# Tuning a nanobody against Adineta steineri protein-disulfide reductase

Target sequence: MAGVAKLFDGHILNKSDEKIDLDDEEYEETIIGLYFTASWCGPCQEFTPKLAKFYEQYSEEKNFEIIYIGSDDDEESFDEYYEKMPWLRLDFQQRKKVEELKKKFDIDGSPTLL

Starting nanobody, numbered sequentially along the chain: EVQLQASGGGLVQAGGSLRLSCAASGRGLLLLPMAWFRQAPGKEREFVTAINLIDGSTSYTDSVKGRFTISRDNAKNTVYLEMNSLKPEDTAVYYCATSTTLTPGRIGYEESYKYWGQGTQVTVSS

The two are predicted to dock like this:
Amino acid sequence: MAGVAKLFDGHILNKSDEKIDLDDEEYEETIIGLYFTASWCGPCQEFTPKLAKFYEQYSEEKNFEIIYIGSDDDEESFDEYYEKMPWLRLDFQQRKKVEELKKKFDIDGSPTLL
Amino acid sequence: EVQLQASGGGLVQAGGSLRLSCAASGRGLLLLPMAWFRQAPGKEREFVTAINLIDGSTSYTDSVKGRFTISRDNAKNTVYLEMNSLKPEDTAVYYCATSTTLTPGRIGYEESYKYWGQGTQVTVSS
Repeated sequence: MAGVAKLFDGHILNKSDEKIDLDDEEYEETIIGLYFTASWCGPCQEFTPKLAKFYEQYSEEKNFEIIYIGSDDDEESFDEYYEKMPWLRLDFQQRKKVEELKKKFDIDGSPTLL
Repeated sequence: EVQLQASGGGLVQAGGSLRLSCAASGRGLLLLPMAWFRQAPGKEREFVTAINLIDGSTSYTDSVKGRFTISRDNAKNTVYLEMNSLKPEDTAVYYCATSTTLTPGRIGYEESYKYWGQGTQVTVSS
């Protein structure tokens, strides 16, 4: 898990808007999935509830966590879409970080789960 | 490192059936798409079928549709390929493939798969 926390510079939030430290011992053996998506993406709207069901069923058994990395242009759309997700998110304000991550992982389509 | 073990191949008469298995192992294993590709002698490797391990949706190349069925056991990180009504044209080395990355619309593309098994030979005699 070393290095995953540095990708986000401490800007990961949970559903309660609390900052999450991915270097925490709790996450030491956790698989971190990066979910690149957006509210305006039709295929994403269909996939997200299925991913949520999979997460609820297997996240503890397979010891993984998901981080929502959203490409919405406005915070209202970003927040409304996140209401459908049970996992963590990259802070909406990190717009440059989203583009950096897309470039780093060669993301050319949505939805994408890493 | 993810390791894939494909098995279940063999020799069968035309019209017969085979079941292939692909078992995945490795540390920190969360595999998202799994697929079967095949390569006949002197030909390019081609897509056969894939399954999205998140939602169970499947995709098949036209030549096997209705004859082959892909299924999964997420608890065992294993997928199966039931091959029915086999034809001599199905003769090939069958490779399973997977990735820790999922883009659902690209599940049928070879470049979507990072980890590949050694393959298992399927021979269909006329």

All structures and binding outcomes here are computed predictions; none was measured in a laboratory.

## L to P at position 32, T to Q at 101, L to N at 102

Q: What happens when the binder gains a proline in its CDR1 loop and two amide side chains in CDR3?

A: The design ranks lower than the start, which remains the incumbent. Originally, binder L32, T101 and L102 rest against target L113, L114 and F47, respectively. The mutant cannot be placed reliably, and no single mutation can be blamed.

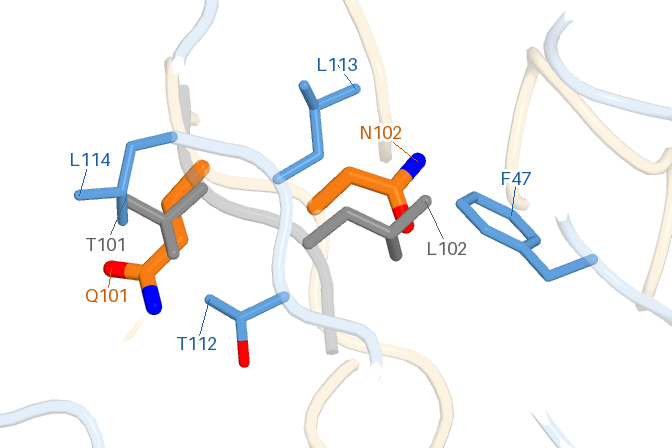
L to N at position 102 and T to Q at 101 (old side chains gray, new orange), with target F47, T112, L113 and L114 (blue). Here and below, any dashes link polar atoms that lie close in one sampled model; only those that persist from model to model count as bonds in the text.

## L to T at position 30

Q: Can a small polar residue replace this CDR1 leucine?

A: The mutation is predicted to destabilize the complex. Binder L30 nestles against target I31, F54 and F64, whereas T30 yields no dependable pose. Threonine is probably too short and polar for that greasy patch.

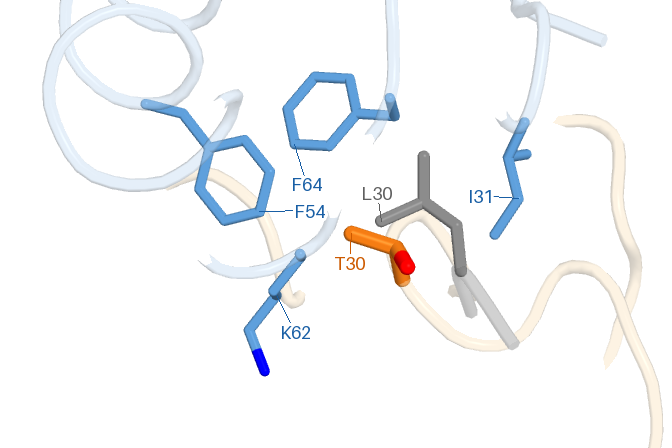
L to T at position 30, with target I31, F54, K62 and F64.

## D to Y at position 55

Q: What if an aromatic ring replaces a negative charge in CDR2?

A: It ranks lower. Binder D55 forms a salt bridge with target K50, and the tyrosine variant's placement is uncertain. Either the lost charge or the added bulk could be responsible.

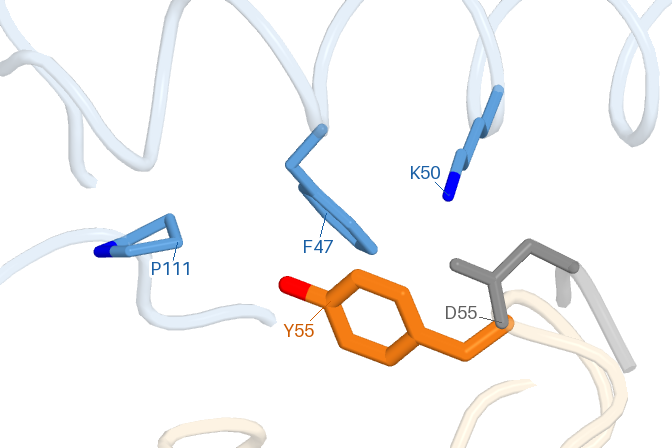
D to Y at position 55, with target F47, K50 and P111.

## L to V at position 32

Q: How does a shorter hydrophobic side chain fare here in CDR1?

A: Valine ranks lower. Binder L32 leans on target L113, but with V32 no clear binding mode emerges, perhaps because valine cannot reach as far.

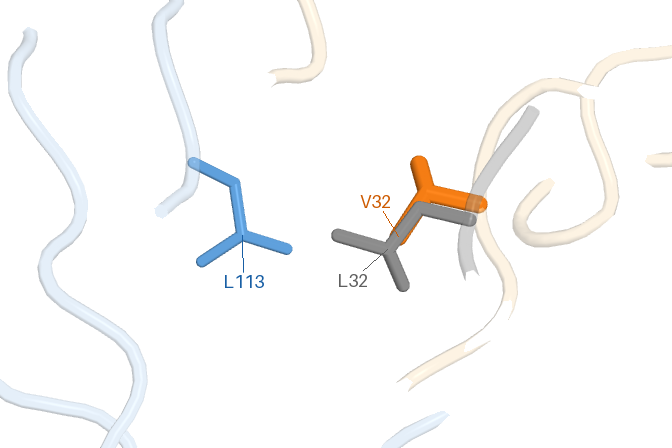
L to V at position 32, with target L113.

## I to L at position 54

Q: Does swapping this CDR2 isoleucine for its isomer matter?

A: The swap is predicted to destabilize the complex. Binder I54 fits among target F47, L51 and F54, while the leucine version has no trustworthy pose. Both are hydrophobic, so the site appears sensitive to where the side chain branches.

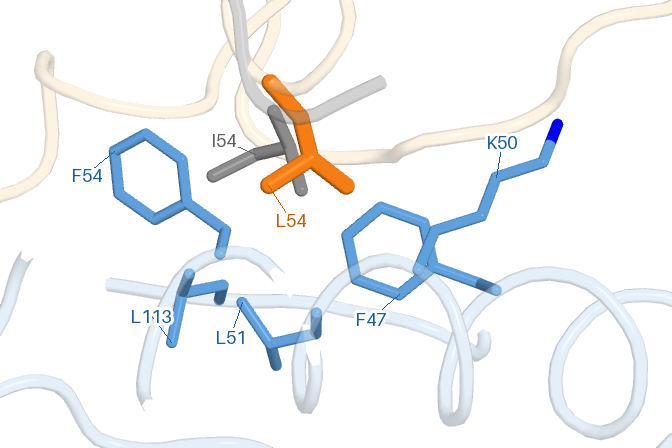
I to L at position 54, with target F47, K50, L51, F54 and L113.

## E to S at position 111

Q: What comes of removing a negative charge from CDR3?

A: This design ranks higher and becomes the incumbent, carrying S111 forward. Neither glutamate nor serine holds a consistent contact with the target, so contacts do not explain the gain.

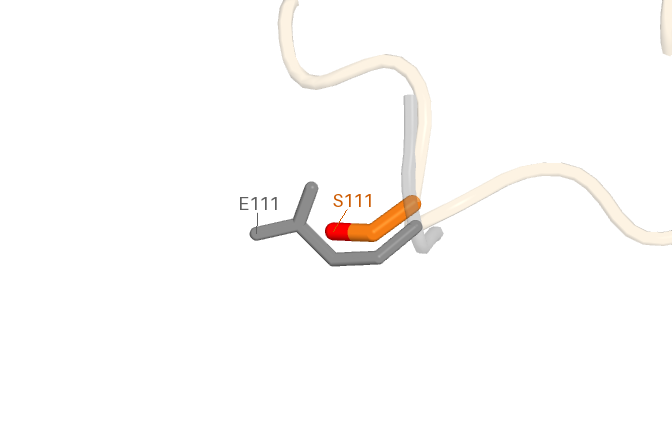
E to S at position 111, with no target residue near enough to draw.

## L to A at position 29

Q: What does trimming this CDR1 side chain to a methyl group do?

A: The ranking is essentially unchanged, and the incumbent stays. Both residues only graze target I31, suggesting that leucine's extra carbons contribute little.

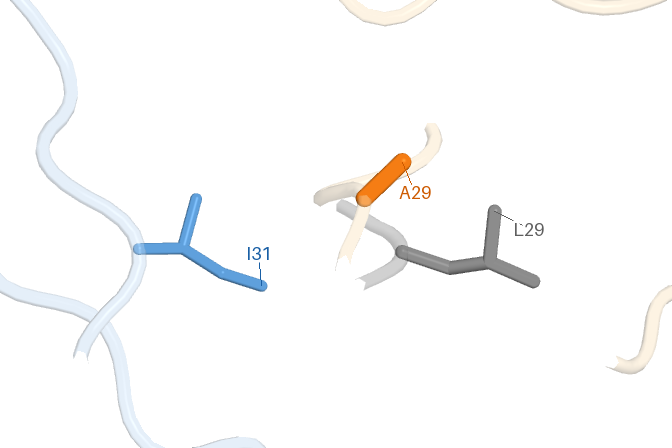
L to A at position 29, with target I31.

## L to A at position 29, L to Y at 32, P to V at 33

Q: Suppose that alanine comes with a tyrosine and a valine, also in CDR1?

A: The design ranks far higher, and all three mutations enter the incumbent. Binder Y32 keeps leucine's contact with target L113, adds packing against target L114 and hydrogen bonds to that residue's backbone. Binder A29 still grazes target I31, and position 33 has no persistent contact before or after.

Elsewhere, binder T103 and P104 settle against target T112 and G109, while binder D55 loses its salt bridge. Tyrosine's reach may help, as may releasing proline's backbone constraint, but this design cannot separate them.

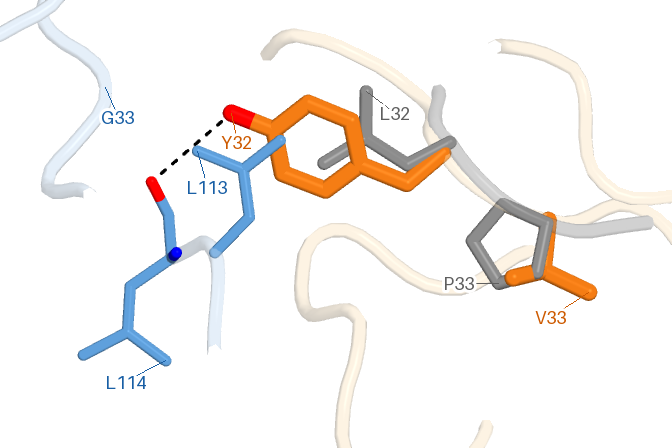
L to Y at position 32 and P to V at 33, with target G33, L113 and L114.

## A to L at position 29, L to P at 31, Y to L at 32

Q: What if two CDR1 leucines return alongside a new proline?

A: The result ranks about level, leaving the incumbent in place. Binder L32 retains target L113 but lacks tyrosine's contacts with L114. Position 29 stays marginal and 31 stays unengaged. Binder L30 picks up target K62, while binder T103 stops packing against target T112.

Tyrosine thus looks dispensable here. The retained V33 may account for much of the earlier gain, although P31 could be compensating.

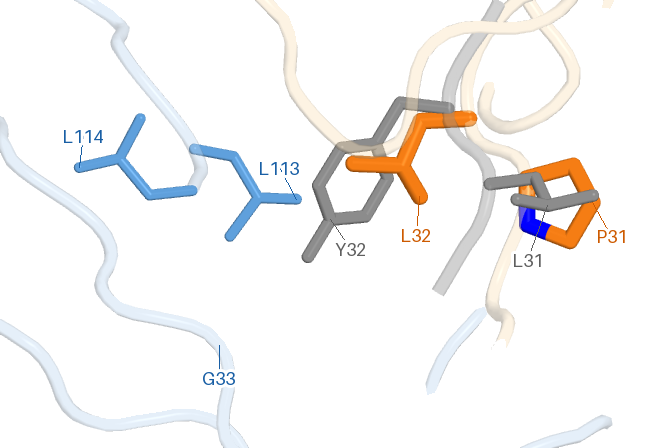
Y to L at position 32 and L to P at 31, with target G33, L113 and L114.

## L to I at position 102

Q: How does moving a side-chain branch in CDR3 play out?

A: Isoleucine ranks lower. Like leucine, it touches target F47 and pairs its backbone with target L113, and it adds packing on L113. However, binder Y32 loses its hydrogen bond and binder T103 its packing, so the new shape may disturb its neighbors.

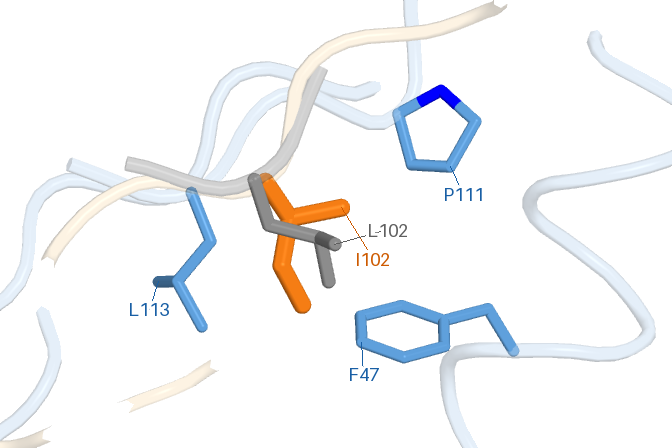
L to I at position 102, with target F47, P111 and L113.

## L to E at position 30

Q: Can this CDR1 position take a charge?

A: Glutamate is predicted to destabilize the complex greatly. The incumbent's L30 lies against target F64, and the mutant finds no convincing pose. Burying a carboxylate in this hydrophobic patch is probably costly.

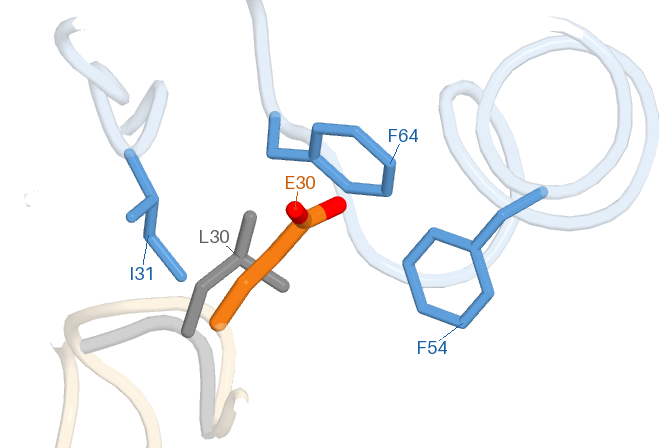
L to E at position 30, overlaid on the earlier pose, with target I31, F54 and F64.

## Y to N at position 32, I to L at 54, T to S at 100

Q: What follows from one mutation in each CDR?

A: The design ranks far lower. In the incumbent, Y32 engages target L113 and L114, which binder T100 merely brushes, and binder I54 meets target F47, L51 and F54. The mutant's placement is unresolved. Leucine at 54 already ranks lower alone, but the other mutations may share the blame.

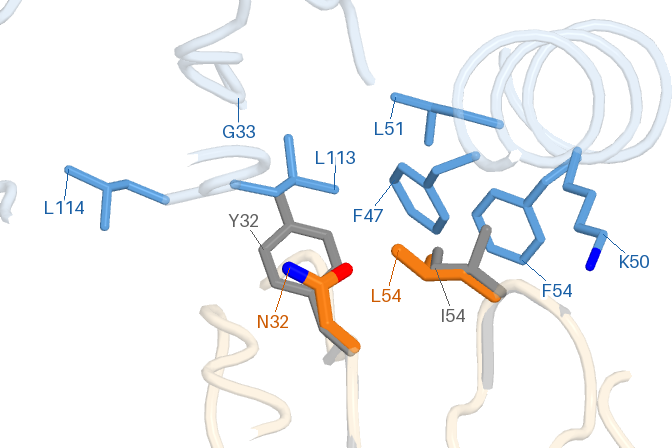
I to L at position 54 and Y to N at 32, overlaid on the earlier pose, with target G33, F47, K50, L51, F54, L113 and L114.

## L to N at position 102

Q: How does this CDR3 asparagine do on its own?

A: It ranks far lower. Leucine's packing on target F47 and backbone hydrogen bond to L113 give way to glancing contacts with target P111, T112 and L113. Binder T103 and P104 also lose packing, suggesting that a hydrophobic residue here anchors the loop.

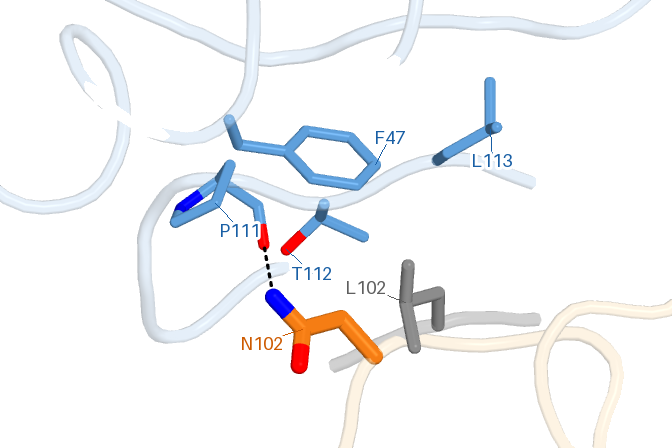
L to N at position 102, with target F47, P111, T112 and L113.

## L to V at position 30

Q: What if this CDR1 residue shrinks but stays hydrophobic?

A: Strong destabilization is predicted. Binder V30 touches target I31 and F54 as well as leucine's partner F64, and the binder's D55 salt bridge returns. Yet binder Y32 lets go of target L114, and binder T103 loses its packing. Seating the shorter side chain may shift the binder unfavorably.

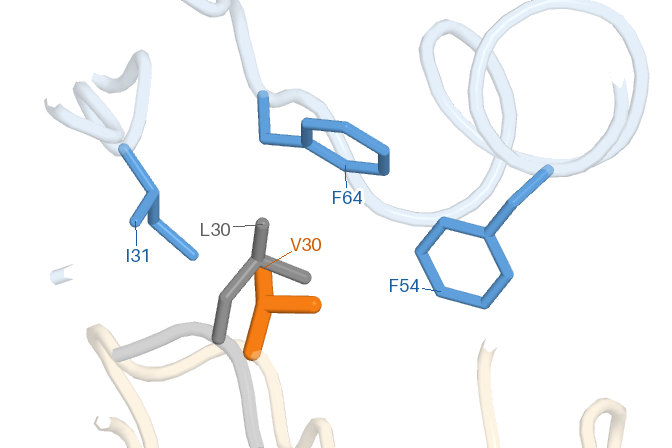
L to V at position 30, with target I31, F54 and F64.

## T to Y at position 100

Q: What does a large ring do at this CDR3 position?

A: The design ranks far lower. Tyrosine, like threonine, only skims target L113 and L114. Binder D55 regains its salt bridge, but binder T103 and P104 lose their packing on target T112 and G109. The added bulk may distort the loop.

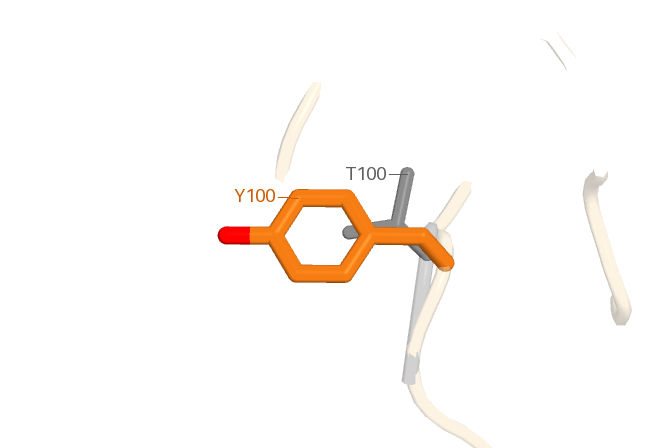
T to Y at position 100, with no target residue near enough to draw.

## T to V at position 101

Q: What if a methyl replaces this CDR3 threonine's hydroxyl?

A: Valine is predicted to destabilize the complex substantially. It still meets target L114, and the binder's D55 salt bridge reappears, but binder T103 and P104 again lose packing. Since size hardly changes, the hydroxyl may help hold the loop's shape.

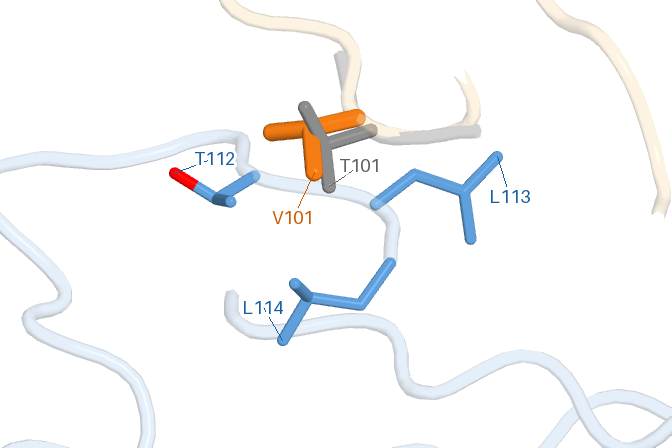
T to V at position 101, with target T112, L113 and L114.

## T to S at position 101

Q: What if that threonine loses its methyl instead?

A: Serine ranks higher and joins the incumbent. Both residues rest on target L114, so contacts alone do not explain the difference. Together with the valine result, this suggests that the position prefers a hydroxyl with little bulk.

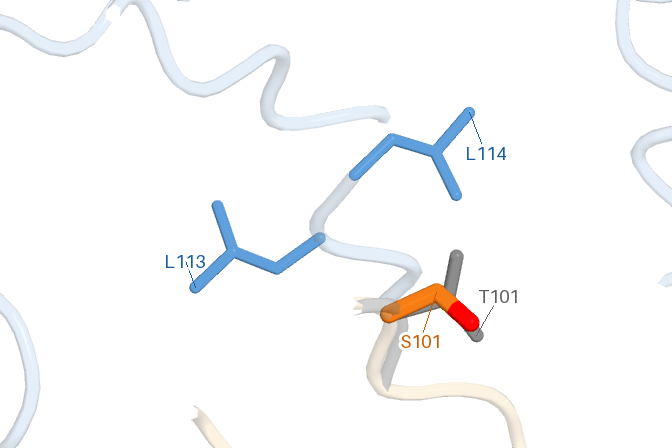
T to S at position 101, with target L113 and L114.

## The resulting nanobody

The best design overall: EVQLQASGGGLVQAGGSLRLSCAASGRGALLYVMAWFRQAPGKEREFVTAINLIDGSTSYTDSVKGRFTISRDNAKNTVYLEMNSLKPEDTAVYYCATSTSLTPGRIGYESSYKYWGQGTQVTVSS

It carries A29, Y32, V33, S101 and S111 and ranks far higher than the start. Its interface is predicted with moderate confidence.

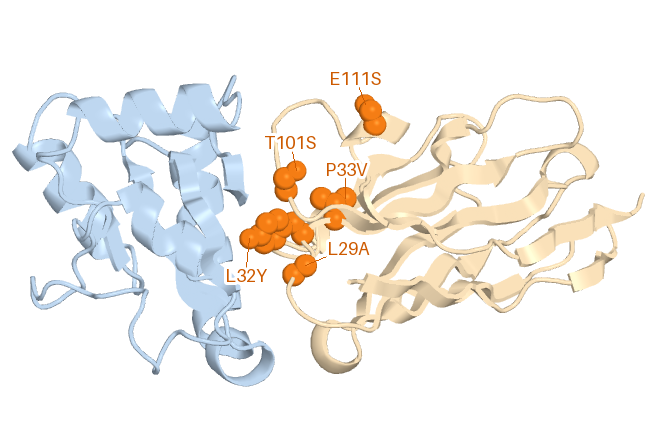
The final complex, target pale blue and binder pale orange, with side chains that differ from the start as orange spheres.

## What this target wants from a binder

The predictions favor hydrophobic side chains of particular shapes: binder L30 against target F54 and F64, binder I54 among target F47, L51 and F54, and binder L102 on target F47, with its backbone bonded to target L113. Even close relatives rank lower at these positions.

Beside target L113 and L114, they favor a small hydroxyl-bearing serine at binder position 101 and tyrosine or leucine at 32. The highest-ranked designs also carry V33 and S111, though neither steadily touches the target. Binder T103 and P104 extend the interface to target T112 and G109, while framework N74 and N77, never varied, hydrogen bond to target K62. Binder D55 is preferred to tyrosine beside target K50, although its salt bridge appears optional.

On the binder, the predictions argue against polar residues at 30 and 102, valine at 30, 32 or 101, and a bulky ring at 100. They also caution against judging a mutation by its own contacts, since a local gain can come with losses elsewhere.